The helical site considered here, on ATP synthase subunit delta from Clostridia, poses a mixed chemical problem. Nonpolar side chains lie among arginines, lysines and acidic groups, so a binder has to cover the greasy surface without stranding nearby charges away from water.

Target sequence: MKNKAVARRYAQALFEIAQEKEAIDLYEEELKFIIEEIKNSKNLELTWVNKEIVTDEKRNIFKEIFGDKVSEIILNTLFVLIDKHRELILEGILEVYQQYADESRNIQDAEVSSAVQLTDKDFNELTEKLSAMTGKNIRLTVKVDPSIIGGLVVRIGDKVIDGSVVKRLSVMKKRMKNAQFSRIGVRD

Starting binder sequence: MKKKKTKKERELEKRYKELFKRQDDYFDELEEDEDGGGDNEEILNRLVKDFKLMIEYYLSLKKQ

Predicted complex (target, then binder):
């Protein structure tokens, strides 16, 4: 049985509950919180994965730690994982949950590689341009790669756009803008 | 806190154990159907539904 396939199904079920209860953001934050607390405490991490703890006792331990800090749905998700001995897929559940959440928010990850650091202004403008081009909410990250001689390399999802594509788009928009704005400027 | 389970609590626990076993059966079916790697939509929908019911078991138990 593949752990990724199990995590995907649990994440799908949890995401559907989150949609019904209008709690997508809340449950994402609560899953992050639980995972961060477990990762930041070696004793808690060891307790979470310890197969020798009786399930009733393990559920009570995590209920006392998280019971007044997360939604009952999230706490009960931990209980089901404990009952099924699937504690190790918890991070995978968050990862897939976040993919469903990104899709529901129309978010698309993009990476830009540039020879130099982008200013905040350039970053925001590129993000807006890519969002307008794709019709999606672009979540842009910057990778500085000094070996890039000119322009930008943009990766959107698993698709790579070389710097000449981004440069051609900028030149095409500049030509269309200059044609329109030159007519406006001549009327001045 | 009661140690003796009520009729309602025994019924809920029986249902949870049925869902517990059925979920394992669905995962086994997905692995046996190698074509598409678990793209059988009906089995997947059953897994999602049963997982929701297992989460709701603990909600139902708390209301007791």
């Amino acid at each position: 049985m593949k752990n990724k396939a199990v995590a995907r199904r649990y994440a799908q079920a949890l995401f559907e509950i989150a949609q019904e209860k209008e709690a997508i953001d809340l449950y994402e934050e609560e899953l992050k919180f639980i995972i961060e607390e477990i990762k930041n405490s070696k004793n808690l991490e060891l307790t979470w994965v310890n197969k020798e703890i009786v399930t009733d006792e393990k559920r009570n331990i995590f209920k006392e730690i998280f019971g007044d800090k997360v939604s009952e749905i999230i706490l009960n998700t931990l209980f089901v994982l404990i009952d099924k001995h699937r504690e190790l897929i918890l991070e995978g559940i968050l990862e897939v949950y976040q993919q469903y959440a990104d899709e529901s928010r129309n978010i698309q990850d993009a990476e830009v590689s540039s020879a130099v650091q982008l200013t905040d202004k350039d970053f925001n403008e590129l993000t807006e341009k890519l969002s307008a081009m794709t019709g999606k909410n672009i979540r842009l990250t910057v990778k500085v790669d000094p070996s890039i001689i000119g322009g930008l390399v943009v990766r959107i999802g698993d698709k790579v756009i070389d710097g000449s594509v981004v440069k051609r788009l900028s030149v095409m928009k500049k030509r269309m803008k200059n044609a329109q704005f030159s007519r406006i400027g001549v009327r001045d | 806190m009661k140690k003796k389970k009520t009729k309602k609590e025994r019924e809920l626990e029986k249902r949870y154990k049925e869902l517990f076993k059925r979920q394992d059966d669905y995962f086994d079916e997905l692995e046996e159907d190698e074509d598409g790697g678990g793209d059988n939509e009906e089995i997947l929908n059953r897994l999602v539904k049963d997982f929701k019911l297992m989460i709701e078991y603990y909600l139902s138990l708390k209301k007791q």

The starting design is a 64-residue minibinder with no reliably modelled position on the target. Each variant is compared with the baseline, the best design up to that point. However plausible they look, all structures and binding effects here are computed, not measured.

## Variant 1: R15K

R15, in the binder's first helix, has no assignable contacts because the complex is poorly defined. With lysine in its place, predicted binding is essentially unchanged. The pose stays uncertain, so this exchange of positive side chains teaches little, and the baseline stands.

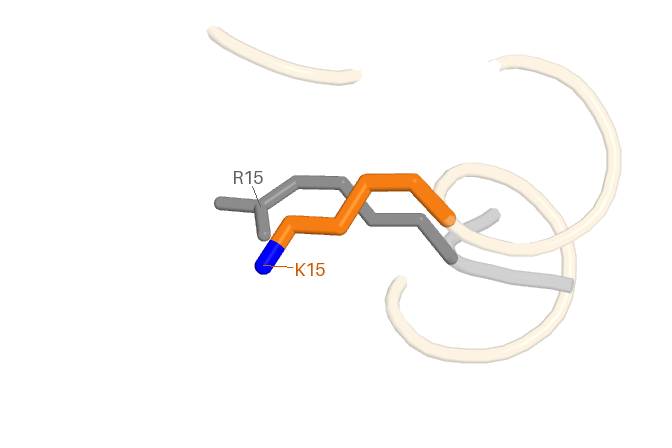
R15K is shown in the close-up colours of gray for the old side chain, orange for the new and blue for target residues, though none is near enough to draw here. Only one of the repeated predictions is pictured each time, with dashes for its possible hydrogen bonds; the description keeps to bonds found in a majority of the models.

## Variant 2: I55N

Binder I55, in the second helix, likewise has no known partners yet. Asparagine here reduces predicted binding and is not kept. Neither design docks convincingly, so contacts cannot explain the result, although the loss of nonpolar surface may matter.

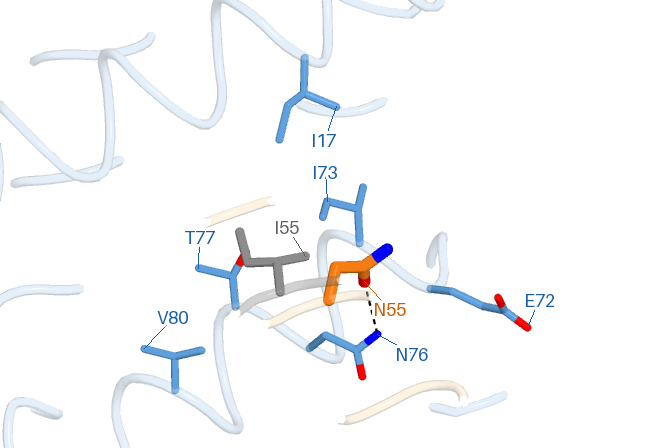
I55N is shown with target I17, E72, I73, N76, T77 and V80.

## Variant 3: E56Y

The neighbouring binder residue, E56, whose contacts are also undefined, becomes tyrosine. Predicted binding is improved, and this variant becomes the baseline. A credible pose now emerges, with Y56 resting against target I17 and I73. An aromatic ring probably covers these isoleucines much better than a carboxylate, which is costly to remove from water.

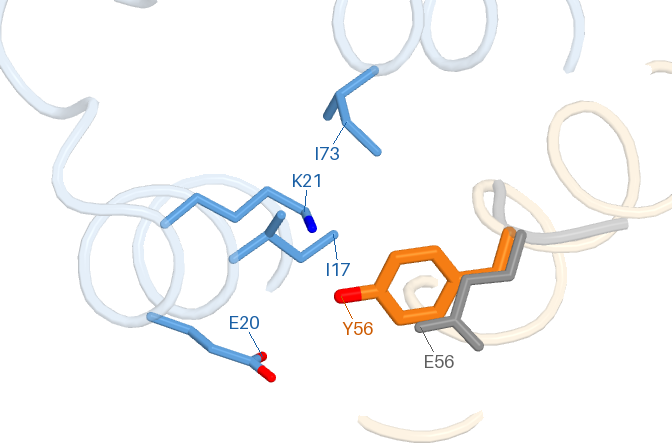
E56Y is shown with target I17, E20, K21 and I73.

## Variant 4: I55T

In the new baseline, binder I55 also contacts target I17 and I73, while its backbone hydrogen bonds to target N76. With threonine, predicted binding is greatly reduced, and no dependable pose remains. Threonine is branched like isoleucine but smaller and polar, so it probably serves this hydrophobic patch poorly. I55 stays.

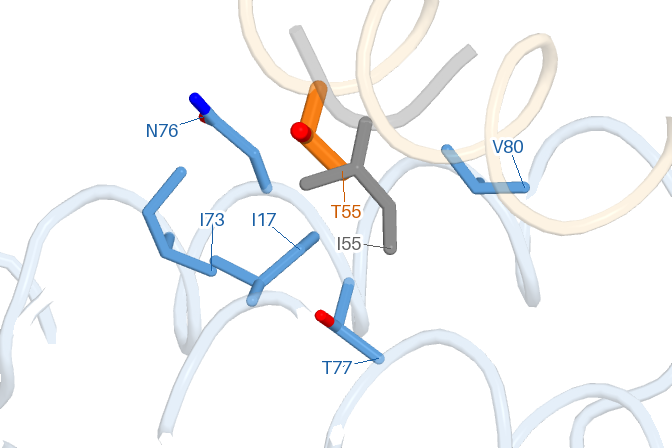
I55T is shown with target I17, I73, N76, T77 and V80.

## Variant 5: F27M and K52I

Binder F27, in the first helix, lies against target V6, R9 and R86. Binder K52, in the second, touches target A13 and I17 and forms a salt bridge with E16. Substituting both reduces predicted binding, and the pair is dropped.

M27 retains only V6, while I52 keeps the nonpolar contacts but cannot pair with E16. Elsewhere, binder Y56 gains target K21 and binder L47 loses target R9. Either the missing ring or the missing charge could be responsible.

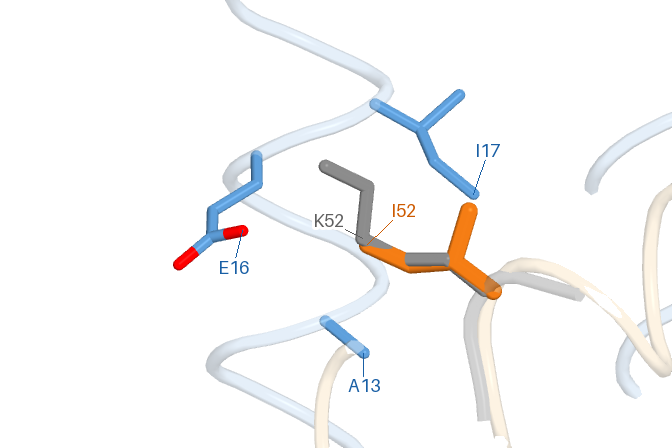
K52I is shown with target A13, E16 and I17.

## Variant 6: I55L

Leucine now replaces binder I55, the residue that contacts target I17 and I73. Predicted binding is about the same, so the baseline keeps isoleucine. L55 gives up I17 but lies against target I73, N76 and T77, preserving the backbone hydrogen bond, while binder M54 loses target K84. Equal nonpolar bulk appears to be enough, even with different branching.

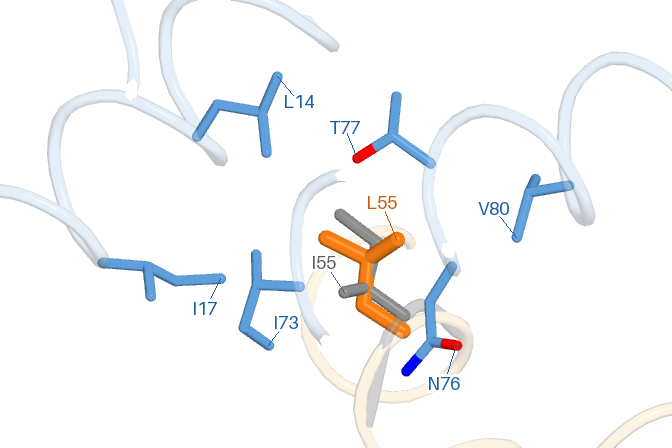
I55L is shown with target L14, I17, I73, N76, T77 and V80.

## Variant 7: Y16R

Y16, in the binder's first helix, both leans on target D83 and hydrogen bonds to it. Arginine gives reduced predicted binding and is discarded. Although it could in principle pair with the aspartate, the complex no longer has a well-defined pose. Tyrosine's rigid ring and hydroxyl may provide a fit that a flexible charged chain cannot.

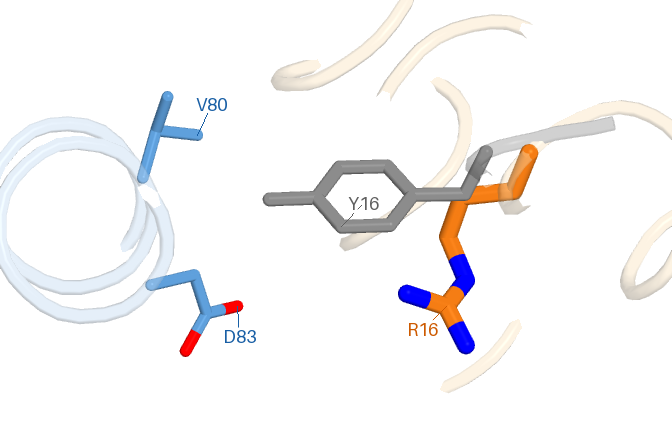
Y16R is shown with target V80 and D83.

## Variant 8: Q23E

Binder Q23, further along the first helix, hydrogen bonds to target R86. On changing it to glutamate, predicted binding is greatly improved, and the substitution joins E56Y in the baseline.

E23 forms salt bridges with target K84 and R86, and both touches and hydrogen bonds to target Y10. Glutamate is nearly the same shape as glutamine, so the benefit likely comes from placing negative charge beside these basic residues. Binder Y58 also gains a hydrogen bond to target R59, while packing is lost between binder E31, M54 and K62 and target K2, K84 and E72, respectively.

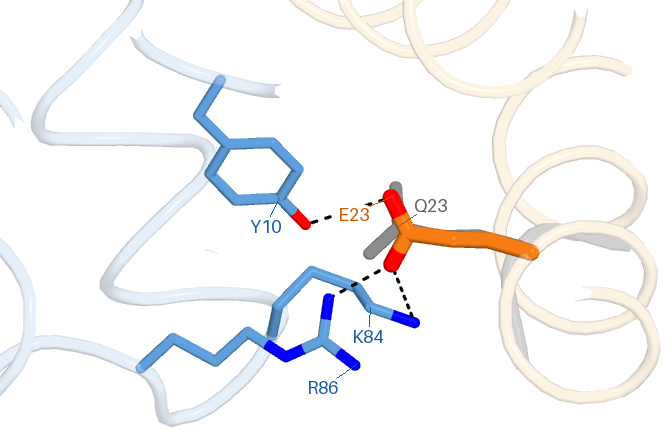
Q23E is shown with target Y10, K84 and R86.

## Variant 9: L44G

L44, in the binder's second helix, rests against target R9. Replacing it with glycine leaves predicted binding practically unchanged, and the baseline stays as it is. G44 only grazes R9, which suggests that the leucine contact contributes little.

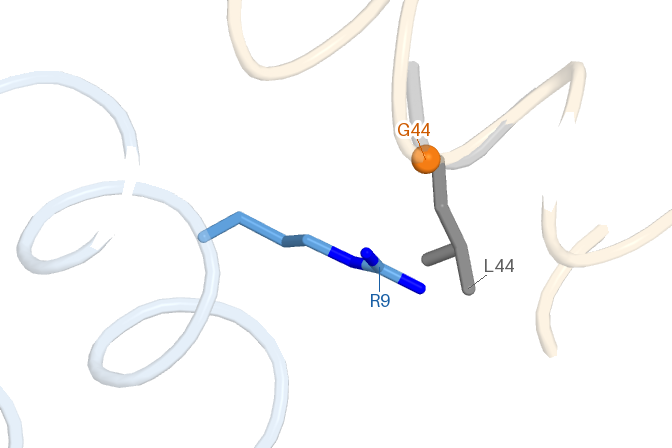
L44G is shown with target R9.

## Variant 10: K62Q

Near the end of the second helix, binder K62 makes a salt bridge with target E72. Predicted binding is reduced when it becomes glutamine, so lysine is retained. Q62 hydrogen bonds to target N76 instead, and this neutral interaction apparently does not make up for the lost charge pair.

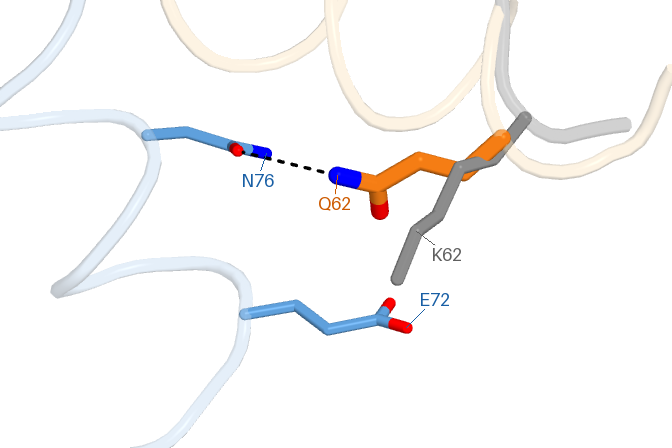
K62Q is shown with target E72 and N76.

## Variant 11: N45D

Binder N45 sits in the second helix without any persistent target contact. Aspartate reduces predicted binding and is not adopted. D45 has no regular partner either, so local contacts do not explain the outcome. The changes are elsewhere: binder Y16 loses its packing on target D83, binder Y58 loses its hydrogen bond to target R59, and binder M54 regains target K84.

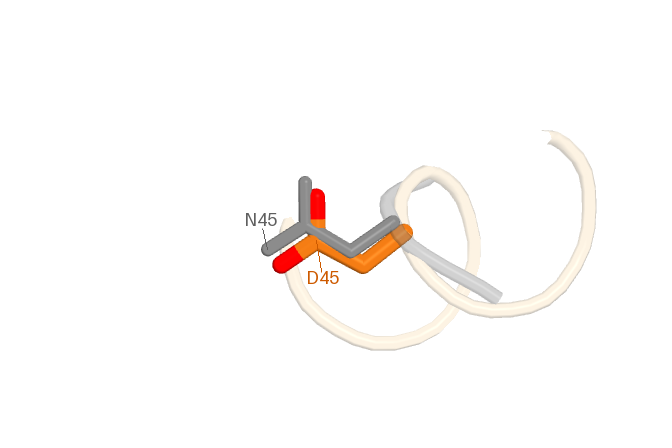
N45D is shown, with no target residue near enough to draw.

## Variant 12: F27V and K63R

In this baseline, binder F27 touches target V6, whereas binder K63, near the C-terminus, has no lasting partner. Together the substitutions give reduced predicted binding, and neither is kept.

V27 still reaches V6, R63 remains unengaged, and binder F51 and L59 even gain contacts with target T77 and I73, respectively. These contacts offer no clear explanation. Both variants that remove the F27 ring fare worse, which hints that it matters, but each carries a second substitution.

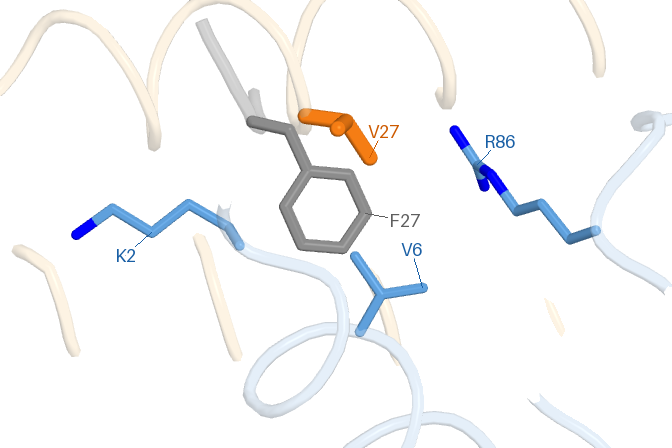
F27V is shown with target K2, V6 and R86.

## Variant 13: I55V

Valine removes a single carbon from binder I55, which still lies against target I17 and I73. Predicted binding is sharply reduced, so isoleucine remains.

V55 keeps I73 and the backbone hydrogen bond to target N76 but loses I17. Binder L47 and Y58 lose their links to target R9 and R59, respectively, while binder F27 gains target R86. Leucine also lost I17, without a penalty, so that contact alone is an unlikely cause. More probably, valine is too small to fill the space.

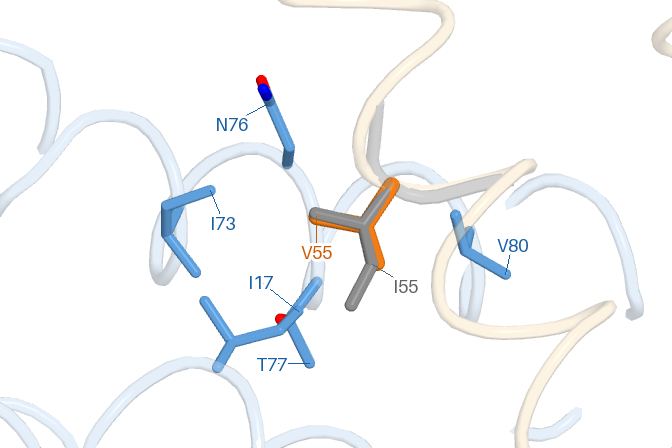
I55V is shown with target I17, I73, N76, T77 and V80.

## Variant 14: I55H and Y56K

Binder I55 and Y56 jointly cover target I17 and I73. With histidine and lysine in their places, predicted binding is greatly reduced, and the baseline is retained. The model no longer settles on a reliable pose. Presenting polar and charged groups to this nonpolar patch is the likely problem, though the two effects cannot be separated.

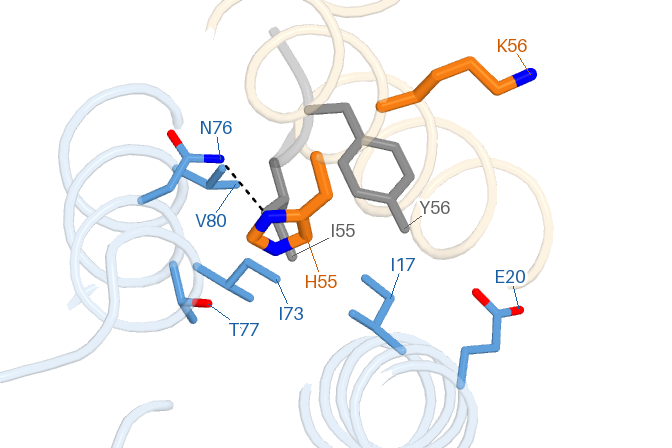
I55H and Y56K are shown with target I17, E20, I73, N76, T77 and V80.

## Variant 15: E31L and L44G

Binder E31, in the first helix, only brushes target K2, and binder L44 rests against target R9. The combination improves predicted binding, and both substitutions are carried forward.

L31 lies against target N3, while G44 again hardly reaches R9. Binder E23, F27 and E34 gain packing on target K84, R86 and K4, respectively. Binder K52 loses its packing on target E16, though not the salt bridge, and binder Y58 loses its hydrogen bond to target R59. Since L44G alone made no difference on this baseline, E31L is the likelier source of the gain, perhaps by seating the first helix more closely. It was not tested alone, however.

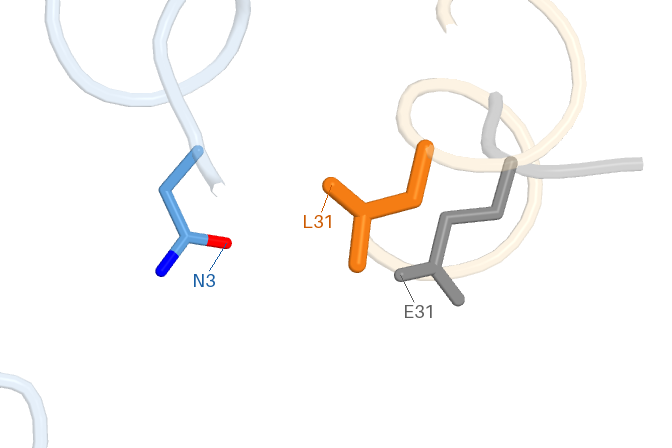
E31L is shown with target N3, with the old binder superimposed on the new pose.

## The resulting design

The best design overall carries Q23E, E31L, L44G and E56Y. It has a confidently modelled interface, and its predicted binding is greatly improved over the start.

Final binder sequence: MKKKKTKKERELEKRYKELFKREDDYFDELLEDEDGGGDNEEIGNRLVKDFKLMIYYYLSLKKQ

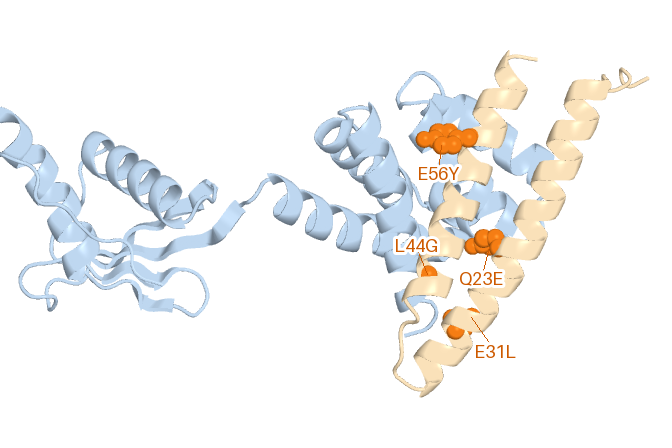
The whole final complex is shown with the target pale blue, the binder pale orange and the side chains that differ from the start as orange spheres.

## What the target wants

The predictions favor nonpolar cover over target I17 and I73, with isoleucine or leucine at binder position 55 and tyrosine at 56. Binder L47, V48, F51, M54, Y58 and L59 extend the packing across target Y10, A13, V80 and their surroundings, although these positions were never varied.

Around that core, the predictions favor matched polar groups: binder E23 against target K84 and R86, binder K62 against target E72, and binder Y16 against target D83. Binder D24 and D39 add untested salt bridges to the target's K84/R86 and R8/R9 pairs, respectively. Support for binder F27, L31 and K52 is weaker because it comes from paired substitutions, and position 44 appears not to need a side chain.

The changes to avoid, by these predictions, are a smaller or polar residue at binder position 55, a charge at 56, arginine at 16, aspartate at 45, and neutral glutamine at 23 or 62.